# Nanobody substitutions against a Pontibacter collagen-like protein

Target, a collagen-like protein from Pontibacter (possibly a single domain): MVLAIALGHTACEGDEGPPGPAGAAGAQGPAGPAGPQGQPGESGAARVLDFSVDFEADTAGNYSTGINFAETENFDLTILDSDVVLVYALAGAIDDPEDPESSLLFWSPLPQTYNLEGGGTATYNYAYSRLFLFLFLQSGANLADFPALTDDQVFRLVVVPGDLLNGRKANPTVDLNNYEEVIKYYNIDDSVVRKIQVK

Starting nanobody (VHH): EVQLVESGGGLVQAGGSLRLSCAASGSISSALRMGWYRQAPGKQRVVVASIYFDGYIYYSNSVKGRFTISRDNAKNTVYLQMNSLKPEDTAVYYCWLRTKSLVDYWGQGTQVTVSS

Predicted complex (target, then binder):
Amino acid sequence: MVLAIALGHTACEGDEGPPGPAGAAGAQGPAGPAGPQGQPGESGAARVLDFSVDFEADTAGNYSTGINFAETENFDLTILDSDVVLVYALAGAIDDPEDPESSLLFWSPLPQTYNLEGGGTATYNYAYSRLFLFLFLQSGANLADFPALTDDQVFRLVVVPGDLLNGRKANPTVDLNNYEEVIKYYNIDDSVVRKIQVK
Amino acid sequence: EVQLVESGGGLVQAGGSLRLSCAASGSISSALRMGWYRQAPGKQRVVVASIYFDGYIYYSNSVKGRFTISRDNAKNTVYLQMNSLKPEDTAVYYCWLRTKSLVDYWGQGTQVTVSS
Repeated sequence: MVLAIALGHTACEGDEGPPGPAGAAGAQGPAGPAGPQGQPGESGAARVLDFSVDFEADTAGNYSTGINFAETENFDLTILDSDVVLVYALAGAIDDPEDPESSLLFWSPLPQTYNLEGGGTATYNYAYSRLFLFLFLQSGANLADFPALTDDQVFRLVVVPGDLLNGRKANPTVDLNNYEEVIKYYNIDDSVVRKIQVK
Repeated sequence: EVQLVESGGGLVQAGGSLRLSCAASGSISSALRMGWYRQAPGKQRVVVASIYFDGYIYYSNSVKGRFTISRDNAKNTVYLQMNSLKPEDTAVYYCWLRTKSLVDYWGQGTQVTVSS
């Protein structure tokens, strides 16, 4: 049985009313760099990228995959130690009520746990540094039985430069677990997000 | 609720071509992803190719450049054109569909046998 995801996130209700600049709303917002200048690799703006991976079992049956940023073709992002890397899984979609030929996507932050057909769970999680992103799929079940969870899995990466986080030190109220707050607060244009296949 | 029926499998010589079809009982325009998996004798079922609602296409490394996935929303059908077939492509091929609610449906499978 494929996971029928009724995502039950236990998100703390964060403070409302960021004191800040509430960027552009809606689809036509600016994309790409609007941040400060002088950083190597245009690091002054938040960036977004979709990627697909295959999780592979090690000899103990643990499923993981890794992205070496420098060696991954078409990744094309430079990540600094001061940056925050956020990874979201697709939680579902509906027909876009404003454009019925399109879809409105729902993104949930990792870690995400799914119920398995036949019992048990599987949890996606990640870890990162300036050089690598590792993704892990943790389960007590034999995940070889669940190829739709291990093969061709798509995630959304959001990179928030440390400069933006420091500029918001006046107790920022953005809930980084809430994808819609993140894209709104950091003025990320997610109307068209490039997607790469990590090999 | 969605039924998937594969067709087009069979026996073919190495280097040959086949085209698999998968007819869906409901509109595929509402699917999040559709695609093909295969299971060789004694092996795990693995992805071959998939196509997303926005047109993004994934191929496994073993088939990239040889196989082409496509869909026809008006016919509620997804296709897999398989060229330059190798004996290693011998498997049961399964059509697969993931709904926008992340519910998966599988076809019954169609056998492809590539003789040397």

The site combines strand residues, including target Leu90 to Asp95, Val154 and Lys195 to Gln197, with helical Pro147 and Ala148 and an acidic loop carrying Asp151 and Asp152. Numbering is sequential along each chain and follows no antibody scheme.

All structures and binding effects here are computed; none is measured. Each candidate makes one substitution in the reference, the best design so far.

## D54Y

D54Y likely disfavors complex formation strongly. Binder Asp54, in CDR2, forms a salt bridge with target Lys195, whereas the tyrosine candidate cannot be placed reliably. Losing the negative charge is a plausible cause. Asp54 stays.

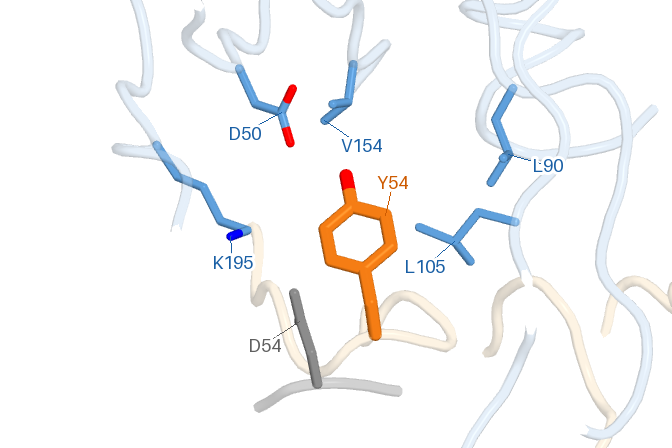
D54Y near target Leu90, Val154 and Lys195, with the old side chain gray, the new one orange and target residues blue. In every panel, a dashed line is a polar contact in that particular model; the text follows the consensus of the predictions, so the two can differ.

## Y59W

Carrying Y59W, the binder is predicted to bind better than the reference. CDR2 position 59 keeps its backbone hydrogen bond to target Gln197 and adds one to Lys199. Binder Asn61 also bonds to Lys199, and binder Tyr58 settles against target Ser52 and Asp54. Since position 59 bonds through its main chain, tryptophan may act indirectly, by adjusting how this segment sits. This candidate becomes the reference.

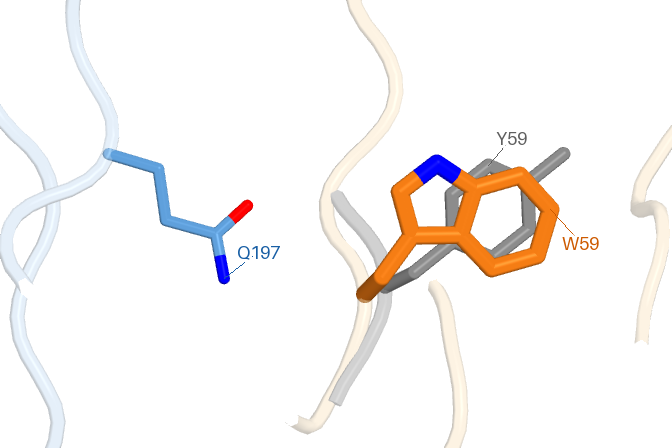
Y59W beside target Gln197.

## R98Y

Think of R98Y as a major downgrade to predicted binding. Arg98, in CDR3, donates a hydrogen bond to the backbone of target Ala148; with tyrosine, no dependable binding geometry emerges. A rigid ring probably cannot reach that carbonyl as the flexible arginine does. Arg98 is retained.

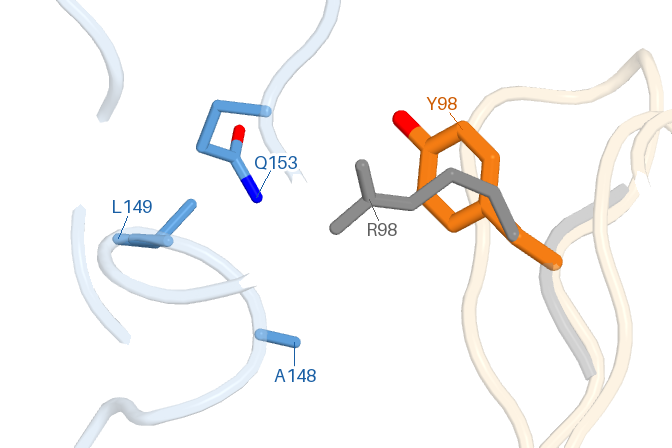
R98Y superposed on the reference pose, near target Ala148, Leu149 and Gln153.

## W59N

W59N likely leaves complex formation about the same. Asparagine preserves the backbone bond to target Gln197, but binder positions 59 and 61 let go of Lys199, and Tyr58 packs less against target Asp54. Those contacts therefore seem dispensable and do not fully explain the earlier gain. With no clear advantage for asparagine, Trp59 carries forward.

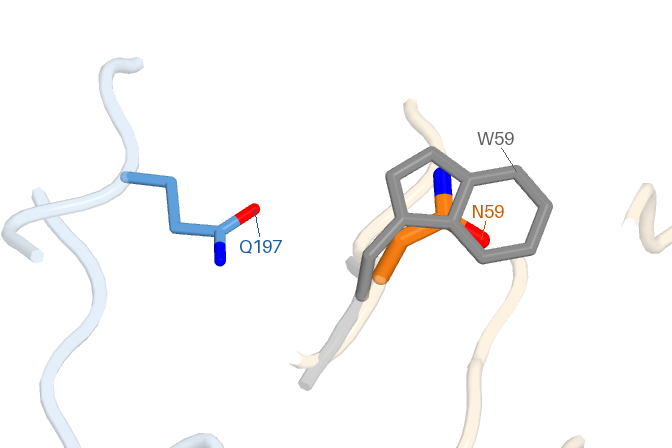
W59N beside target Gln197.

## Y56R

With Y56R, the binder is expected to be impaired relative to the reference. Tyr56, in CDR2, lies against target Lys195 and bonds to the Gln197 backbone. Arginine keeps only the Lys195 contact, the binder moves, and its hydrogen bonds to Lys199 disappear. A positive charge beside lysine may offset the useful packing. Tyr56 remains.

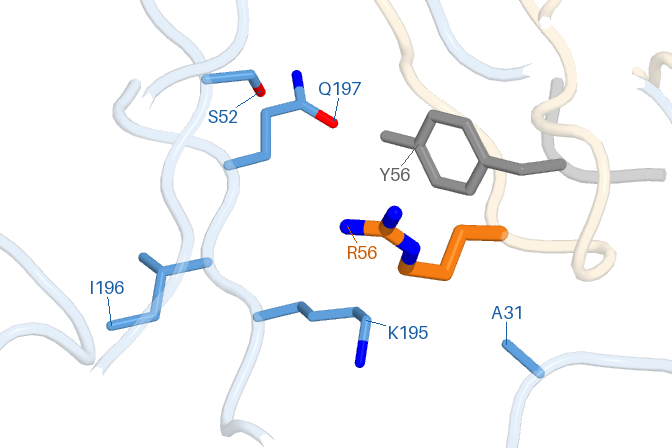
Y56R among target Ser52, Lys195, Ile196 and Gln197.

## S50H

S50H counts as an upgrade to predicted binding. Like serine, histidine at this CDR2 position hydrogen-bonds to target Asp152, but it also rests against that residue, as binder Tyr52 now does too. In exchange, binder Arg33 packs less on Asp152, Tyr56 loses its bond to target Gln197, and Tyr58 leaves target Ser52. A snugger polar fit around the aspartate apparently outweighs these losses. The reference now carries His50 and Trp59.

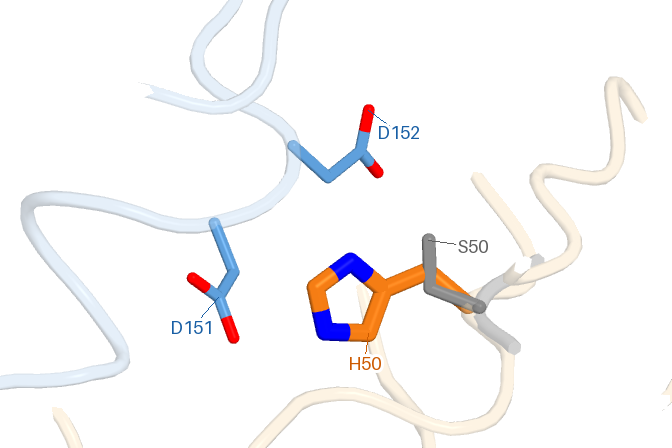
S50H beside target Asp151 and Asp152.

## Y52M

Y52M likely disfavors complex formation. Binder Tyr52, in CDR2, hydrogen-bonds to target Asp152 and presses against both Asp152 and Val154. Methionine finds no lasting partner, the binder repositions, and its Lys100 loses touch with target Ile94. The missing hydroxyl and ring could each contribute. Tyr52 is kept.

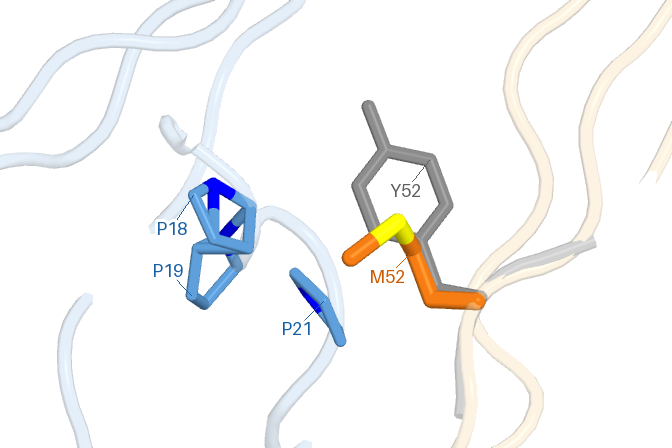
Y52M with the reference binder superposed on the candidate's pose, showing target Pro18, Pro19 and Pro21.

## Y58L

Carrying Y58L, the binder is greatly impaired in modelled binding. Leucine at this CDR2 position still contacts target Asp152 and Gln197 but cannot make tyrosine's hydrogen bond to target Asp54. The binder is displaced, and Tyr52 packs less against Asp152. Nonpolar contact alone appears insufficient on this polar patch, so Tyr58 stays.

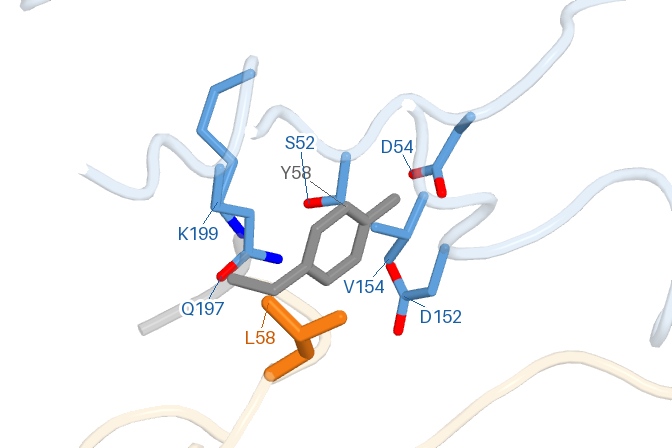
Y58L among target Asp54, Asp152, Val154 and Gln197.

## Y56S

Think of Y56S as a steep downgrade in predicted binding. Serine only grazes target Lys195, which the tyrosine ring lies against. As the binder moves, Tyr37 loses packing with target Ala148 and Tyr52 with Asp152. Together with the milder arginine result, this suggests a need for a large, uncharged side chain along the lysine. Tyr56 is retained.

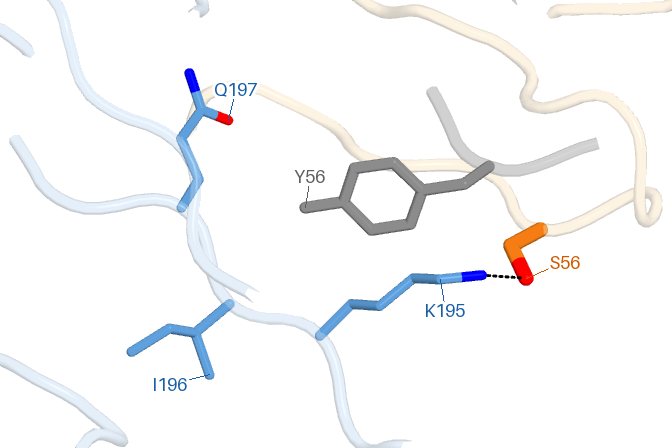
Y56S beside target Lys195, Ile196 and Gln197.

## K100L

K100L likely works strongly against complex formation. Lys100, in CDR3, pairs backbone to backbone with target Ala93, lies along Ala93 and Ile94, forms a salt bridge with Asp95 and hydrogen-bonds to Ser103. The leucine candidate has no trustworthy placement. Leucine offers a hydrocarbon surface but lacks the charged tip, which probably explains the loss. Lys100 remains.

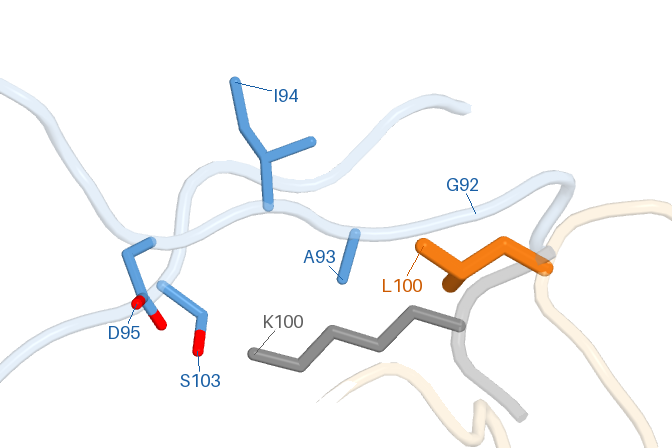
K100L near target Ala93, Ile94, Asp95 and Ser103.

## R33E

With R33E, the binder is expected to bind far less well than the reference. Arg33, in CDR1, engages target Asp152 through a salt bridge and a hydrogen bond to its backbone. Glutamate leaves the binding geometry uncertain, presumably because it replaces attraction with repulsion. Arg33 is kept.

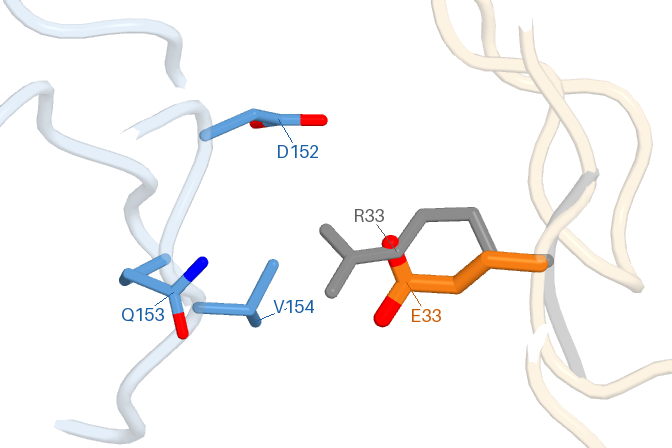
R33E superposed on the reference pose, near target Asp152, Gln153 and Val154.

## Y52L

Y52L amounts to a large downgrade in predicted binding. Leucine gives up tyrosine's contacts with target Asp152 and Val154 and merely brushes Lys195. Again the binder repositions, and Lys100 parts from target Ile94. Like methionine, leucine has no hydroxyl for the aspartate, though the contacts do not explain why it fares worse. Tyr52 stays.

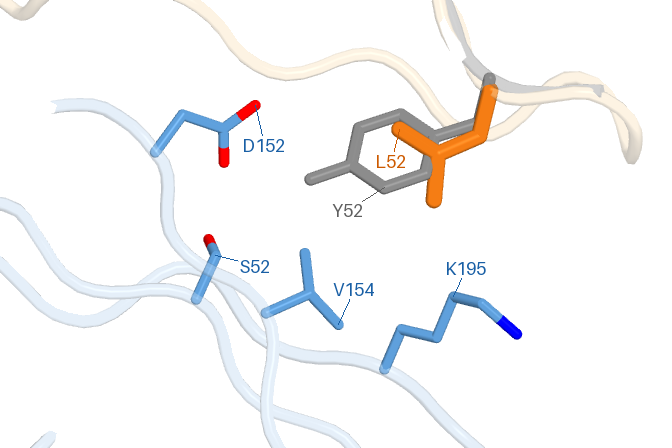
Y52L among target Ser52, Asp152, Val154 and Lys195.

## D54H

D54H likely disfavors complex formation by a wide margin. The salt bridge to target Lys195 vanishes, and histidine makes no persistent contact in its place. The binder moves, loosening Tyr52 against target Asp152. Histidine and tyrosine are both bulkier than aspartate and lack its charge, suggesting a preference for a compact acid. Binder Asp54 is retained.

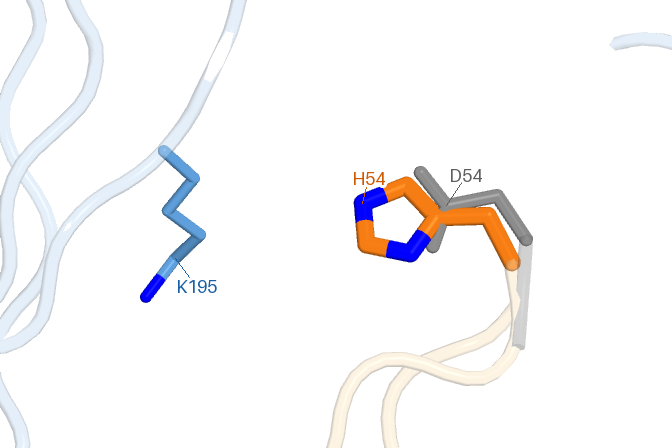
D54H beside target Lys195.

## L32Q

Carrying L32Q, the binder is impaired in predicted binding. Glutamine at this CDR1 position still touches target Leu90, as leucine does, but the binder sits differently and Tyr37 loses contact with target Ala148. A polar amide is probably a poorer partner for the hydrophobic Leu90. Leu32 remains.

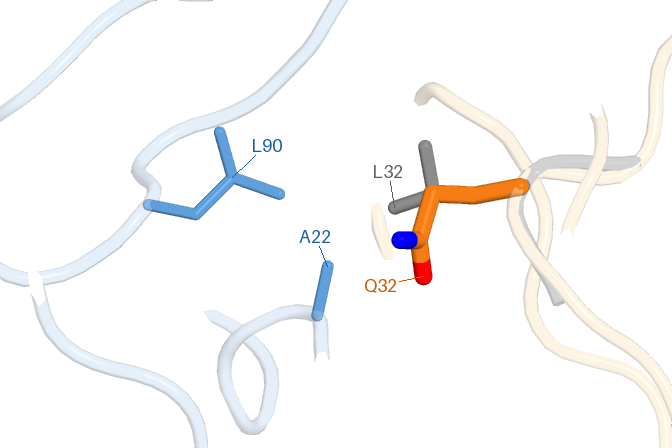
L32Q with the reference binder superposed on the candidate's pose, showing target Ala22 and Leu90.

## K100I

Think of K100I as a severe downgrade to modelled binding. Isoleucine cannot reproduce lysine's interactions with target Asp95 and Ser103, and the complex has no reliable arrangement. The matching leucine result points to lysine's reach and charge, more than to a particular hydrophobic shape. Lys100 is kept.

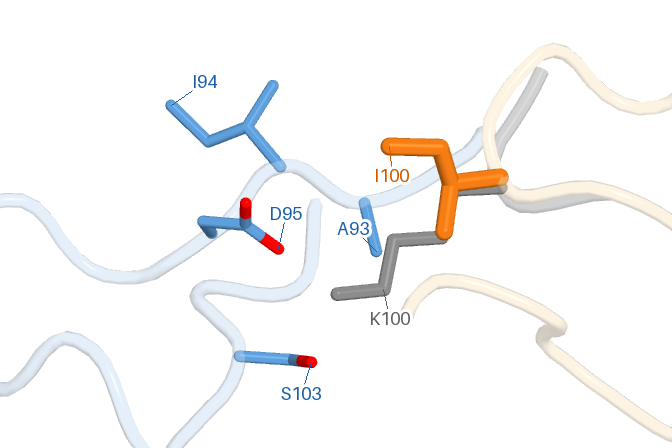
K100I superposed on the reference pose, near target Ala93, Ile94, Asp95 and Ser103.

## Y52F

Y52F likely disfavors complex formation heavily. Phenylalanine keeps the ring that meets target Val154 and removes only the hydroxyl that bonds to Asp152, yet the binder cannot be positioned with confidence. This singles out the hydroxyl, absent from methionine and leucine too, as the probable requirement. Tyr52 stays.

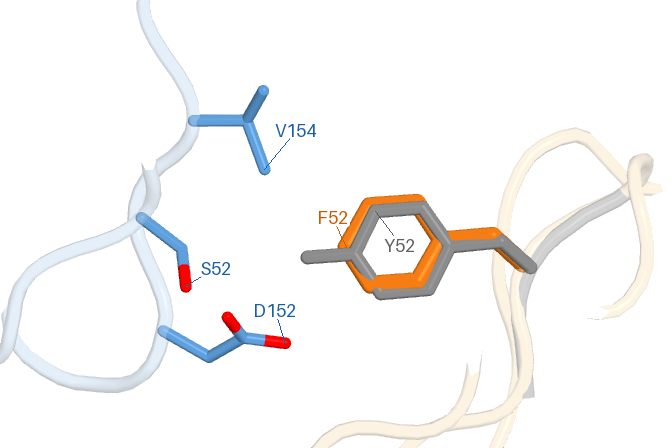
Y52F superposed on the reference pose, near target Ser52, Asp152 and Val154.

## H50F

With H50F, the binder is predicted to be much weaker than the reference. Histidine both touches and hydrogen-bonds to target Asp152, while phenylalanine yields no credible placement. Serine and histidine can each donate a hydrogen bond and phenylalanine cannot, so added bulk seems useful here only when it is polar. His50 is retained.

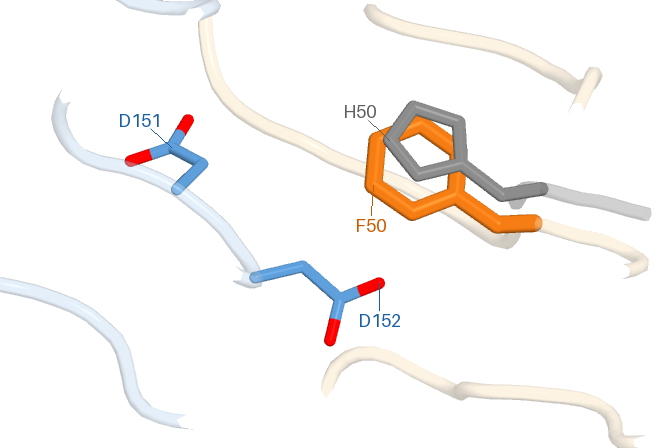
H50F beside target Asp151 and Asp152.

## The resulting design

The best design overall carries S50H and Y59W. It is predicted to bind far better than the starting nanobody, with a confidently modelled interface.

Final sequence: EVQLVESGGGLVQAGGSLRLSCAASGSISSALRMGWYRQAPGKQRVVVAHIYFDGYIYWSNSVKGRFTISRDNAKNTVYLQMNSLKPEDTAVYYCWLRTKSLVDYWGQGTQVTVSS

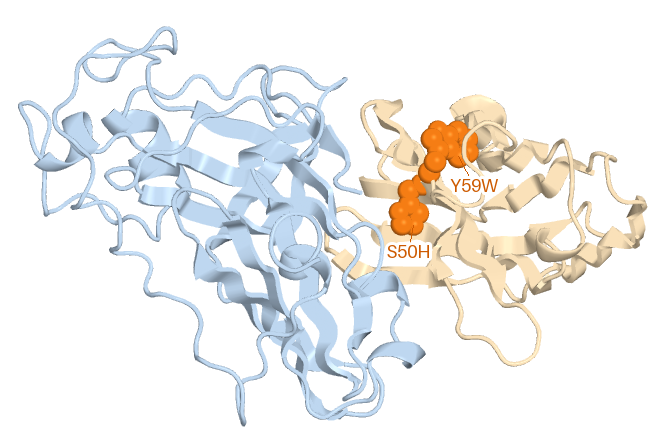
The whole final complex, with the target pale blue, the binder pale orange and the substituted side chains His50 and Trp59 as orange spheres.

## What this target wants from a binder

The predictions favor hydrogen-bond donors gathered around target Asp152: binder Arg33 for positive charge, His50 for a close polar fit and Tyr52 for its hydroxyl. Further out, they favor complementary charges, with binder Asp54 facing target Lys195 and binder Lys100 reaching target Asp95.

Binder Tyr58 and Arg98 appear suited to bonding with target Asp54 and the Ala148 backbone, respectively. Packing is best served, among the residues tried, by binder Tyr56 along target Lys195 and hydrophobic Leu32 against target Leu90. Position 59 contacts the target through its backbone and accepts tryptophan or asparagine about equally. Framework contacts with target Ala144, Pro147 and Asp151 also contribute surface but remain untested.

The predictions argue against nonpolar replacements at binder positions 50, 52, 58 and 100, rings at 54 and 98, an acid at 33, a small or positive residue at 56, and a polar amide at 32.